Q: The target is a MoaB/Mog domain-containing protein from a marine sediment metagenome, possibly one domain of it: MKAEIISIGSEILRGQISDTNSNFIVKKLVELSIDVEHISAVSDNPESLLSTLKQALQRSDLIITTGGLGPTEDDITYQTITRALNLKLIKYPEAEKNLKRILKKINKRIFPSNLKQVYLPEGAKIIINQYGTAPAMILEKDNKIICSFPGVPPEI
The starting binder is an 86-residue minibinder: MEEEEEKERLEEFLKEMIEQFREFLKDANNPIFAVLAIIAILQQIEMVLNEEEREEAYEFFKEERDENGNPFFERLVELLEERYFR

Computed backbone of the complex, before any changes:
């Protein structure tokens, strides 16, 4: 099984932060004897991410993305995955429940932009982030496995 | 009082993680899904829990068993042990 990691975010490409999430994930995959053959960093530009995803889908069996799961317009990961795989975004009730719980715990209002975080690709198995608003996911489609992790530490 | 509240929240967190993982594995047809879920759990532990909370999580996961009585989180416990408690 060949794995590829795609780190998403302009801040990584501008050297504003280190890509510690990719390093963590690579180390765990290697410990589990999964080969990582590509590591890419890409901006949060929709066409750049889509192109990178399509290349990854041609050459890798396991595609792991980090980042781009927040509430802003620049957070495009799930939307772009659905474009690449011809899927729809659907609302996951457990993700909405967790989003409301997290925002209430830190005394923040729920903005319409936050609600986008509860829409994930159809057919995904989601993993609730107990300490943050962005759920992770694992999706199997066309004999590929796509897994998306949050890119930033969860808010506490 | 604040310390007690934090401990209750940690236990709730760990119970919810275990339940989510159990449900995830019931429907998983591919063993790689278990690996990816373990990585997700490790990521949350790495980013959120302090040393004392990691020790409590380690003991909590060590005692969990599957339907056949086998250690349910054996791989996760091994990774936690190697990383934090060696």
């Amino acid at each position: 099984m060949k794995a590829e990691i795609i780190s998403i975010g302009s801040e990584i490409l501008r050297g504003q932060i280190s890509d510690t999430n990719s390093n963590f994930i690579v180390k765990k995959l290697v410990e589990l004897s999964i080969d990582v053959e590509h590591i890419s960093a890409v901006s949060d530009n929709p066409e750049s991410l889509l192109s990178t995803l399509k290349q990854a889908l041609q050459r890798s069996d396991l595609i792991i993305t980090t980042g781009g799961l927040g509430p802003t317009e620049d957070d495009i990961t799930y939307q772009t995955i659905t474009r690449a795989l011809n899927l729809k975004l659907i609302k996951y009730p457990e993700a909405e429940k967790n989003l409301k719980r997290i925002l209430k715990k830190i005394n923040k209002r729920i903005f319409p932009s936050n609600l986008k975080q509860v829409y994930l690709p159809e057919g995904a198995k989601i993993i609730i982030n107990q300490y943050g608003t962005a759920p992770a996911m694992i999706l199997e489609k066309d004999n590929k496995i796509i897994c998306s992790f949050p890119g930033v530490p969860p808010e506490i | 009082m604040e310390e007690e509240e934090e401990k209750e929240r940690l236990e709730e967190f760990l119970k919810e993680m275990i339940e989510q993982f159990r449900e995830f594995l019931k429907d998983a047809n591919n063993p790689i899904f278990a690996v990816l879920a373990i990585i997700a759990i490790l990521q949350q532990i790495e980013m959120v829990l302090n040393e004392e909370e990691r020790e409590e999580a380690y003991e909590f996961f060590k005692e969990e068993r599957d339907e056949n009585g086998n250690p349910f989180f054996e791989r996760l416990v091994e990774l936690l042990e190697e990383r934090y408690f060696r």
Where does the binder sit, and what kind of evidence is this?

A: Every effect on binding described here is the output of a structure prediction model, not a laboratory measurement, and the structures are computed too. In the starting model, the binder's helices 1 and 2 make most of the contact. F24, F33 and L36 of the binder lie against a mostly oily patch of target strands, including L62, K125, I127, I138, I145 and C147. Binder F13, Q20 and Q44 face the target loop from I128 to Y131. Further along helix 2, binder I39, L42 and Q43 meet the target helix that carries F24, K28 and L29.

Q: Trial 1 makes two changes in the parent sequence, E16M + Q44R. After E16M + Q44R, how well does this binder bind?

A: Probably about as well as before, so the parent sequence stays as it is. E16 hydrogen-bonds to target Q130, and Q44 hydrogen-bonds to the backbone of target I128. Neither M16 nor R44 keeps a steady contact, and the binder is modelled in a different pose. The lost contacts alone don't explain the even result.

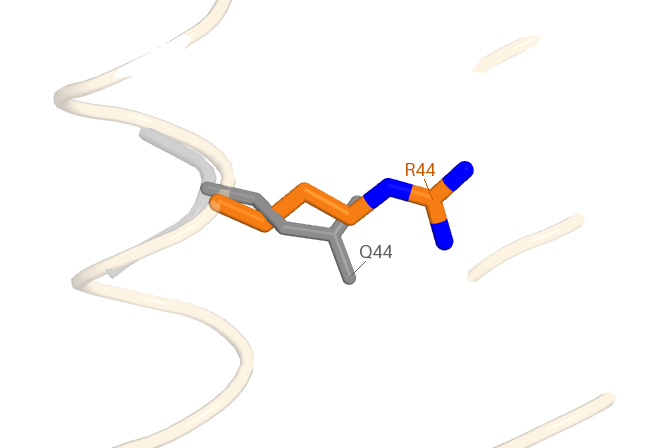
Q44R, with the old side chain gray and the new one orange (target residues, where drawn, are blue); no target residue is close enough to appear. The close-ups each come from a single predicted structure, whose polar contacts are dashed; the description keeps to bonds found in a majority of the models.

Q: Trial 2 is Q20E + L36M. Does Q20E + L36M leave binding intact?

A: No, it is predicted to impair binding, and the parent sequence is kept. Q20 on helix 1 packs on target I127 and I128 and hydrogen-bonds to the backbone of I128. L36 on helix 2 sits against L62, I138 and C147 of the target. The variant's pose is too uncertain to show what E20 and M36 do instead. One possible factor is the negative charge that E20 brings to a spot where a neutral side chain was working, but the two changes can't be separated.

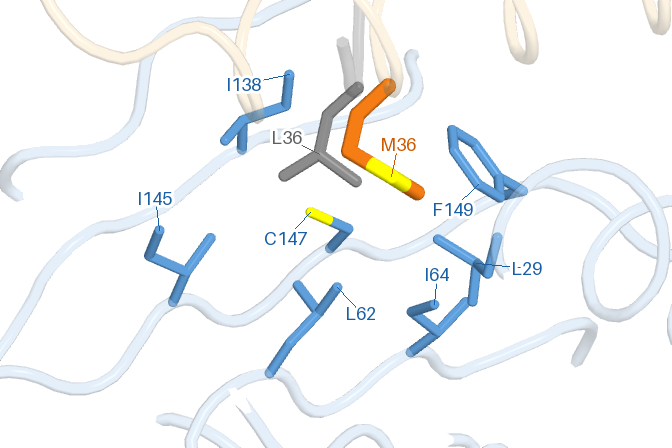
L36M beside target residues L29, L62, I64, I138, I145, C147 and F149.

Q: Trial 3 is F13L + E46I. Does F13L + E46I render the binder less effective at binding the target?

A: Yes, less effective, by prediction, so neither change is carried forward. F13 on helix 1 packs on target Q130 and Y131, while E46 on helix 2 rests against the target's own F24. The model gives no trustworthy placement for L13 or I46. Leucine has no aromatic ring to set against Y131, which may matter, though E46I could share the blame.

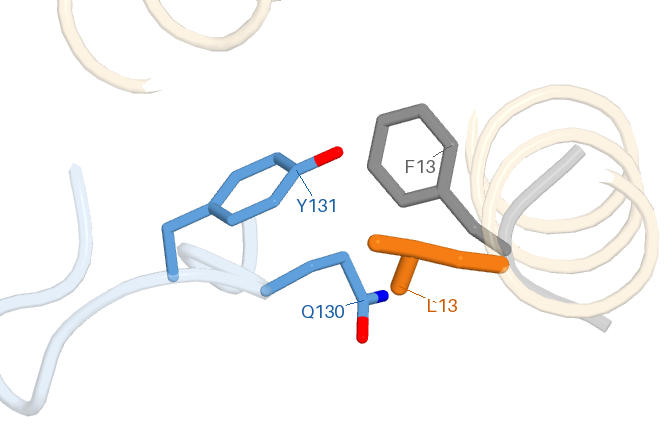
F13L beside target residues Q130 and Y131.

Q: Trial 4 is D27L + L36I. Is this binder a worse binder after D27L + L36I than the running best is?

A: No, it is expected to bind about the same, and the parent sequence doesn't change. D27, near the end of helix 1, only just reaches target K125, and L27 has no steady contact. I36 keeps all three of L36's partners, L62, I138 and C147, and binder I32 now also reaches L62. Isoleucine is as oily as leucine and similar in size, which probably explains why the patch accepts it.

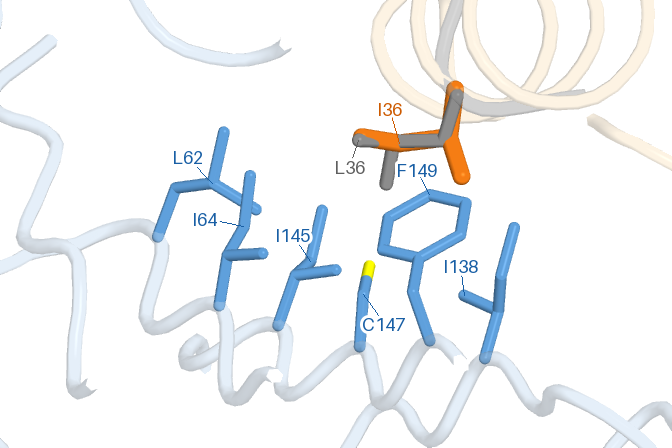
L36I beside target residues L62, I64, I138, I145, C147 and F149.

Q: Trial 5 is F24Y + L42I. Judge the F24Y + L42I variant: does binding to the target drop?

A: Yes, the prediction is that it drops, and the parent sequence stands. Binder F24 packs on target K125, I127 and I138; Y24 keeps only K125. L42 touches target F24 and K28, and I42 keeps only F24. Binder I39 also loses target L29. A new salt bridge between binder D27 and target K125 doesn't make up for this. Tyrosine's polar hydroxyl may suit the two isoleucines poorly, but L42I may contribute as well.

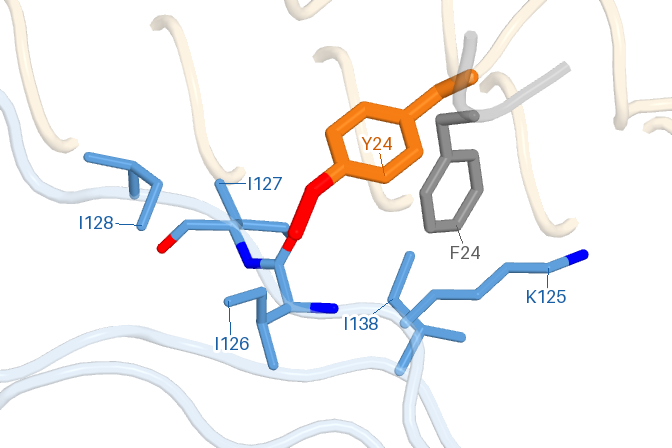
F24Y beside target residues K125, I126, I127, I128 and I138.

Q: Trial 6 is L10R + V48H. After L10R + V48H, how well does this binder bind?

A: Probably better than before, so both changes enter the parent sequence. Position 10, on helix 1, has no steady target contact as either leucine or arginine. V48, near the end of helix 2, packs on target Y131, and H48 does the same. Nearby, binder M17 gains Q130 and Y131, while F13 trades Q130 for K105. Histidine's aromatic ring may suit Y131 better than valine does, but the pair was tried together, so the gain can't be assigned to either change.

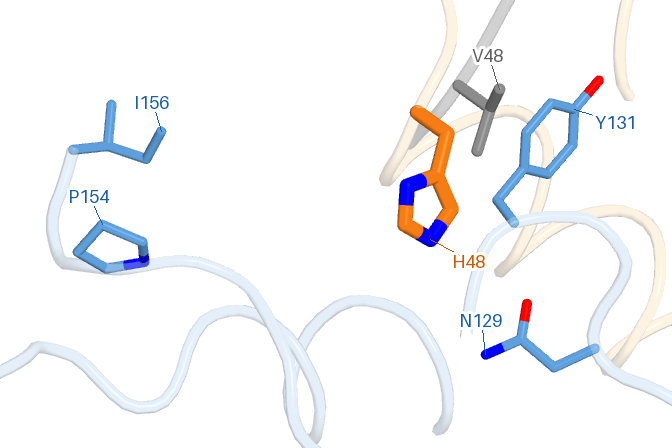
V48H beside target residues N129, Y131, P154 and I156.

Q: Trial 7 starts from that new parent sequence and makes R9T + E16W. Does R9T + E16W leave binding intact?

A: No, the model expects it to impair binding, and the parent sequence is kept. R9 sits near target K105, a like charge, and T9 scarcely reaches it. E16 now only grazes R101 and Q130, whereas W16 packs on N98, R101, I128 and Q130. Elsewhere, M17 loses Y131, Q20 loses I127 and I32 loses I34. The bulky tryptophan may gain its contacts at its neighbors' expense.

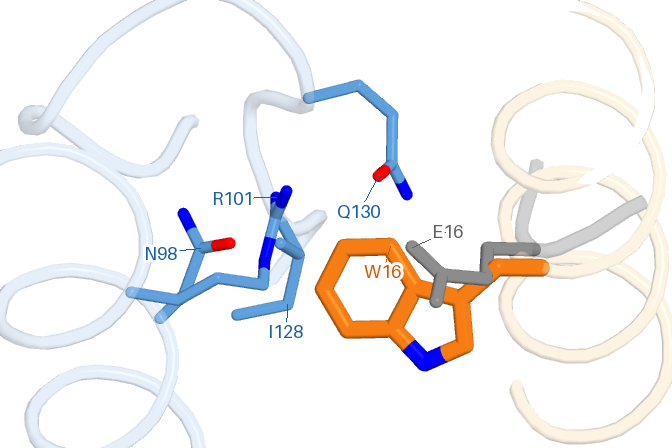
E16W beside target residues N98, R101, I128 and Q130.

Q: Trial 8 is F33L + H48K. Does F33L + H48K render the binder less effective at binding the target?

A: Yes, far less effective, by prediction, and neither change is kept. F33 on helix 2 packs on target K125, I138 and I145. L33 holds I145 and touches E140, but loses K125 and I138. K48 still packs on Y131, and binder F13 loses K105. Leucine is smaller than phenylalanine and has no ring, which could leave this patch less well covered. How much H48K adds is unknown.

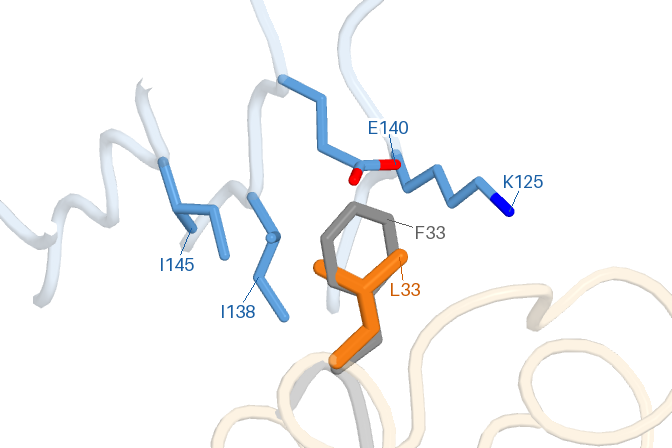
F33L beside target residues K125, I138, E140 and I145.

Q: Trial 9 is Q44N + L49F. Is this binder a worse binder after Q44N + L49F than the running best is?

A: Yes, it is predicted to bind worse, so the parent sequence remains. Q44 hydrogen-bonds to the backbone of target I128 and Q130 and packs on N129 and Y131. N44 is left with N129 alone, which it both packs on and hydrogen-bonds. F49, in the loop after helix 2, packs on Y131 just as L49 does. M17 loses Q130 and Y131, though D27 gains a salt bridge with K125. Asparagine's shorter side chain probably can't make all of glutamine's contacts.

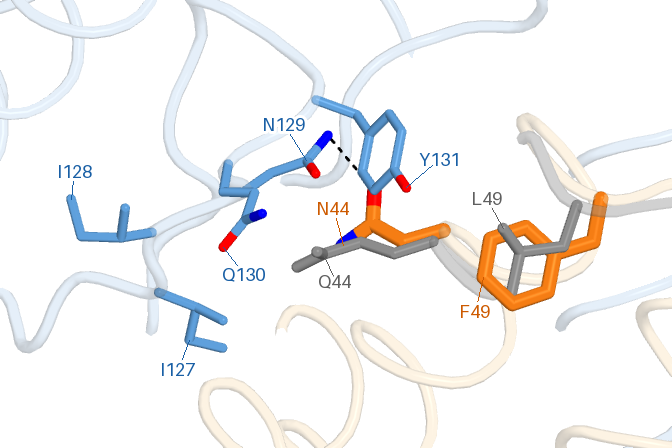
Q44N and L49F beside target residues I127, I128, N129, Q130 and Y131.

Q: Trial 10 is Q20I + F33K. Judge the Q20I + F33K variant: does binding to the target drop?

A: Yes, it probably drops, and the parent sequence is unchanged. I20 still packs on target I127 but loses I128, including the hydrogen bond to its backbone. K33 forms a salt bridge with E140 and keeps I138, but loses K125 and I145. F13 loses K105 and M17 loses Y131. A likely factor is that lysine puts a positive charge where an oily ring lay beside K125, itself positive.

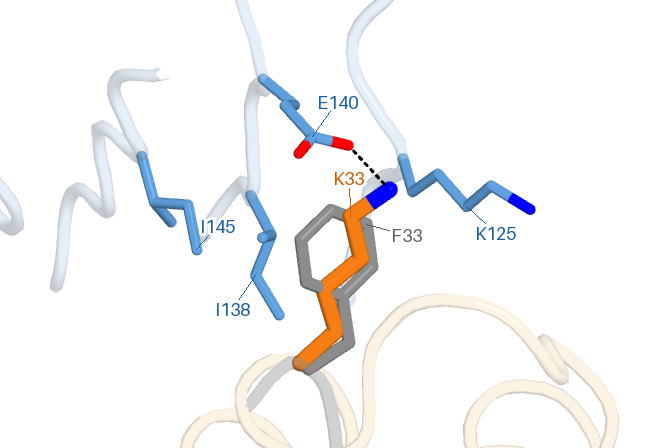
F33K beside target residues K125, I138, E140 and I145.

Q: Trial 11 is I32T + V35K. After I32T + V35K, how well does this binder bind?

A: Probably far better than before, and both changes join the parent sequence. I32, at the start of helix 2, packs on target M1, I34 and I145; T32 keeps M1 and I145. V35 packs only on target L32. K35 packs on L32 and I34 and hydrogen-bonds to the backbone of L32. Binder Q43 loses F149. Lysine's long chain with a polar end may account for the added contacts at position 35, though I32T's share of the gain is unknown.

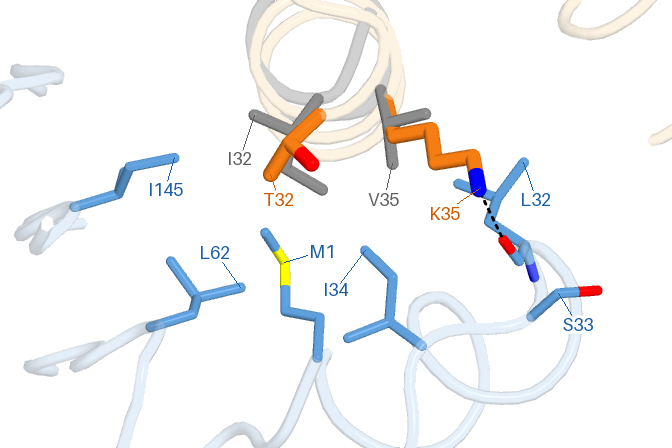
I32T and V35K beside target residues M1, L32, S33, I34, L62 and I145.

Q: Trial 12 builds on that parent sequence with N30L + L42Y. Does N30L + L42Y leave binding intact?

A: No, it is predicted to impair binding severely, so the parent sequence stays. Position 30, in the loop before helix 2, only grazes target E140 and I145 with either residue. Y42 still packs on target F24 and K28, as L42 does. Around them, binder F13 loses R101, I39 loses I25 and R83 loses F24, while Q43 gains F24. Tyrosine's extra bulk may disturb the fit, but these contacts don't fully explain so large a drop.

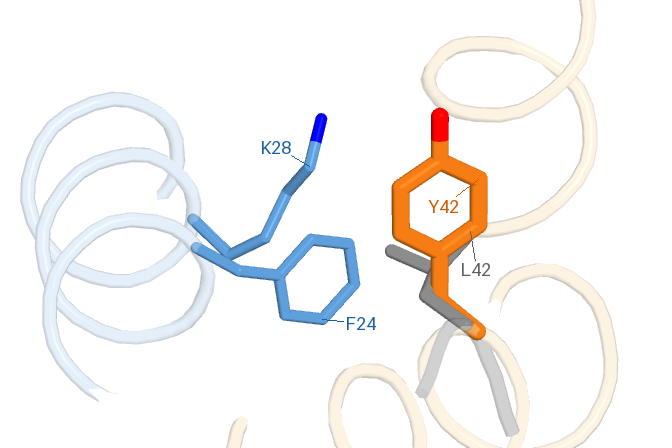
L42Y beside target residues F24 and K28.

Q: Trial 13 is E16A + F33W. Does E16A + F33W render the binder less effective at binding the target?

A: No; it is predicted to be equally effective, and the parent sequence is retained. E16 and A16 both make only marginal contact. F33 now packs on target K125, I138, E140 and I145. W33 keeps K125 and I138, loses I145 and hydrogen-bonds to E140. Keeping a large aromatic ring here probably preserves most of what phenylalanine offers.

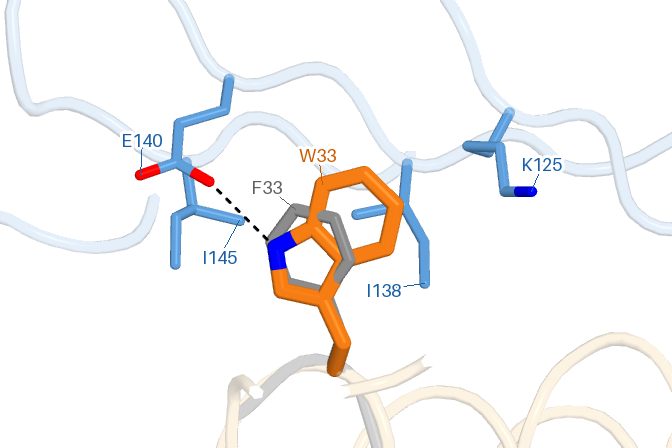
F33W beside target residues K125, I138, E140 and I145.

Q: Trial 14 is E16K + L36Q. Is this binder a worse binder after E16K + L36Q than the running best is?

A: Yes, it is expected to bind far worse, and the parent sequence holds. E16 lies near target R101 and Q130, and L36 packs on L62, I138 and C147. The variant's pose can't be trusted, so its new contacts are unknown. Glutamine's polar end is a poor match for that oily patch, a likely part of the loss, while K16 would add a positive charge near R101.

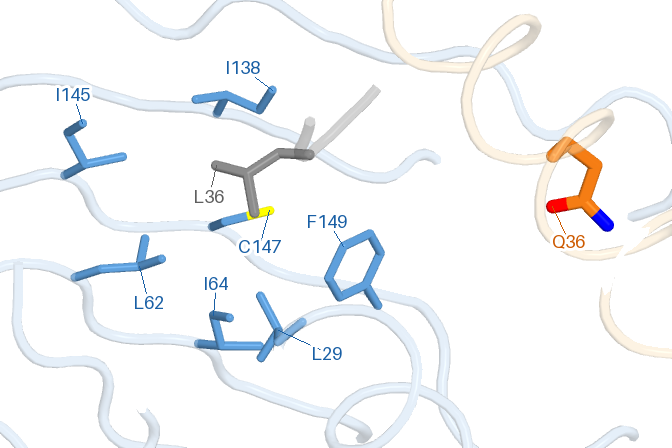
L36Q, laid onto the earlier design's pose, beside target residues L29, L62, I64, I138, I145, C147 and F149.

Q: Trial 15 is F33S + Q44Y. Judge the F33S + Q44Y variant: does binding to the target drop?

A: Yes, it is predicted to drop sharply, and neither change is adopted. S33 hydrogen-bonds to target E140 but loses the packing on K125, I138, E140 and I145. Y44 packs on I127, N129 and Y131 and still hydrogen-bonds to the backbone of Q130, but no longer to that of I128. The backbones of F13 and M17 form new hydrogen bonds to Q130, while M17's side chain loses Q130 and Y131, and L36 loses I138. Serine is probably too small and polar to replace the ring at 33.

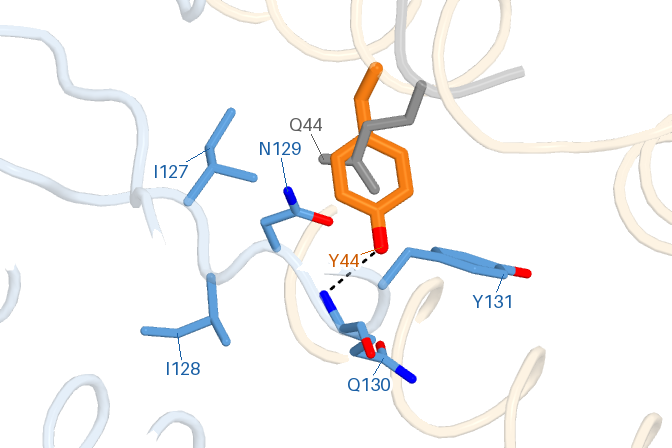
Q44Y beside target residues I127, I128, N129, Q130 and Y131.

Q: Which design is the overall best?

A: The parent sequence set in trial 11, which carries L10R, V48H, I32T and V35K and is predicted to bind far better than the start: MEEEEEKERREEFLKEMIEQFREFLKDANNPTFAKLAIIAILQQIEMHLNEEEREEAYEFFKEERDENGNPFFERLVELLEERYFR

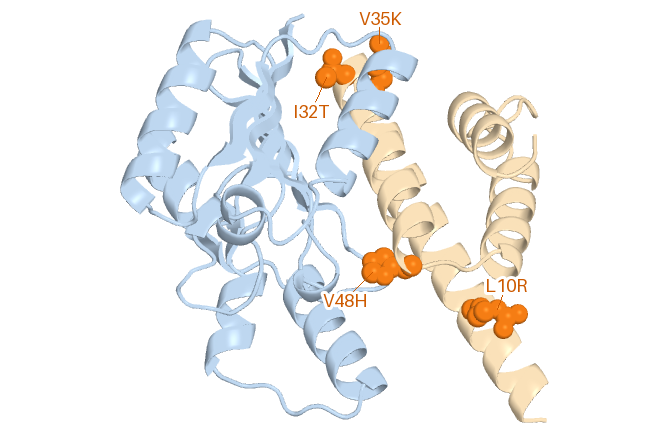
The whole final complex, with the target pale blue, the binder pale orange and the side chains that differ from the start as orange spheres.

Q: What does this target want from a binder?

A: The predictions favor a large aromatic at 33, over K125, I138 and I145: tryptophan holds level there, while leucine, lysine and serine all come in variants that lose. Position 36 wants an oily side chain against L62, I138 and C147. Isoleucine is tolerated, the methionine variant does worse, and the glutamine variant does far worse. Phenylalanine is favored at 24 and 13, and leucine at 42.

Facing the I128 to Y131 loop, glutamine is the safest choice at 20 and 44. Every replacement at 20 comes in a losing pair, as do asparagine and tyrosine at 44; arginine at 44 holds level only in a different pose. Lysine at 35, reaching L32 and I34, and histidine at 48, against Y131, belong to the winning pairs. Position 16 tolerates methionine or alanine, but its tryptophan and lysine variants lose.

What to avoid, then, is polar or charged groups in the oily patch, and new bulk that costs neighboring contacts. Since every trial joins two changes, these are leanings rather than proven single effects.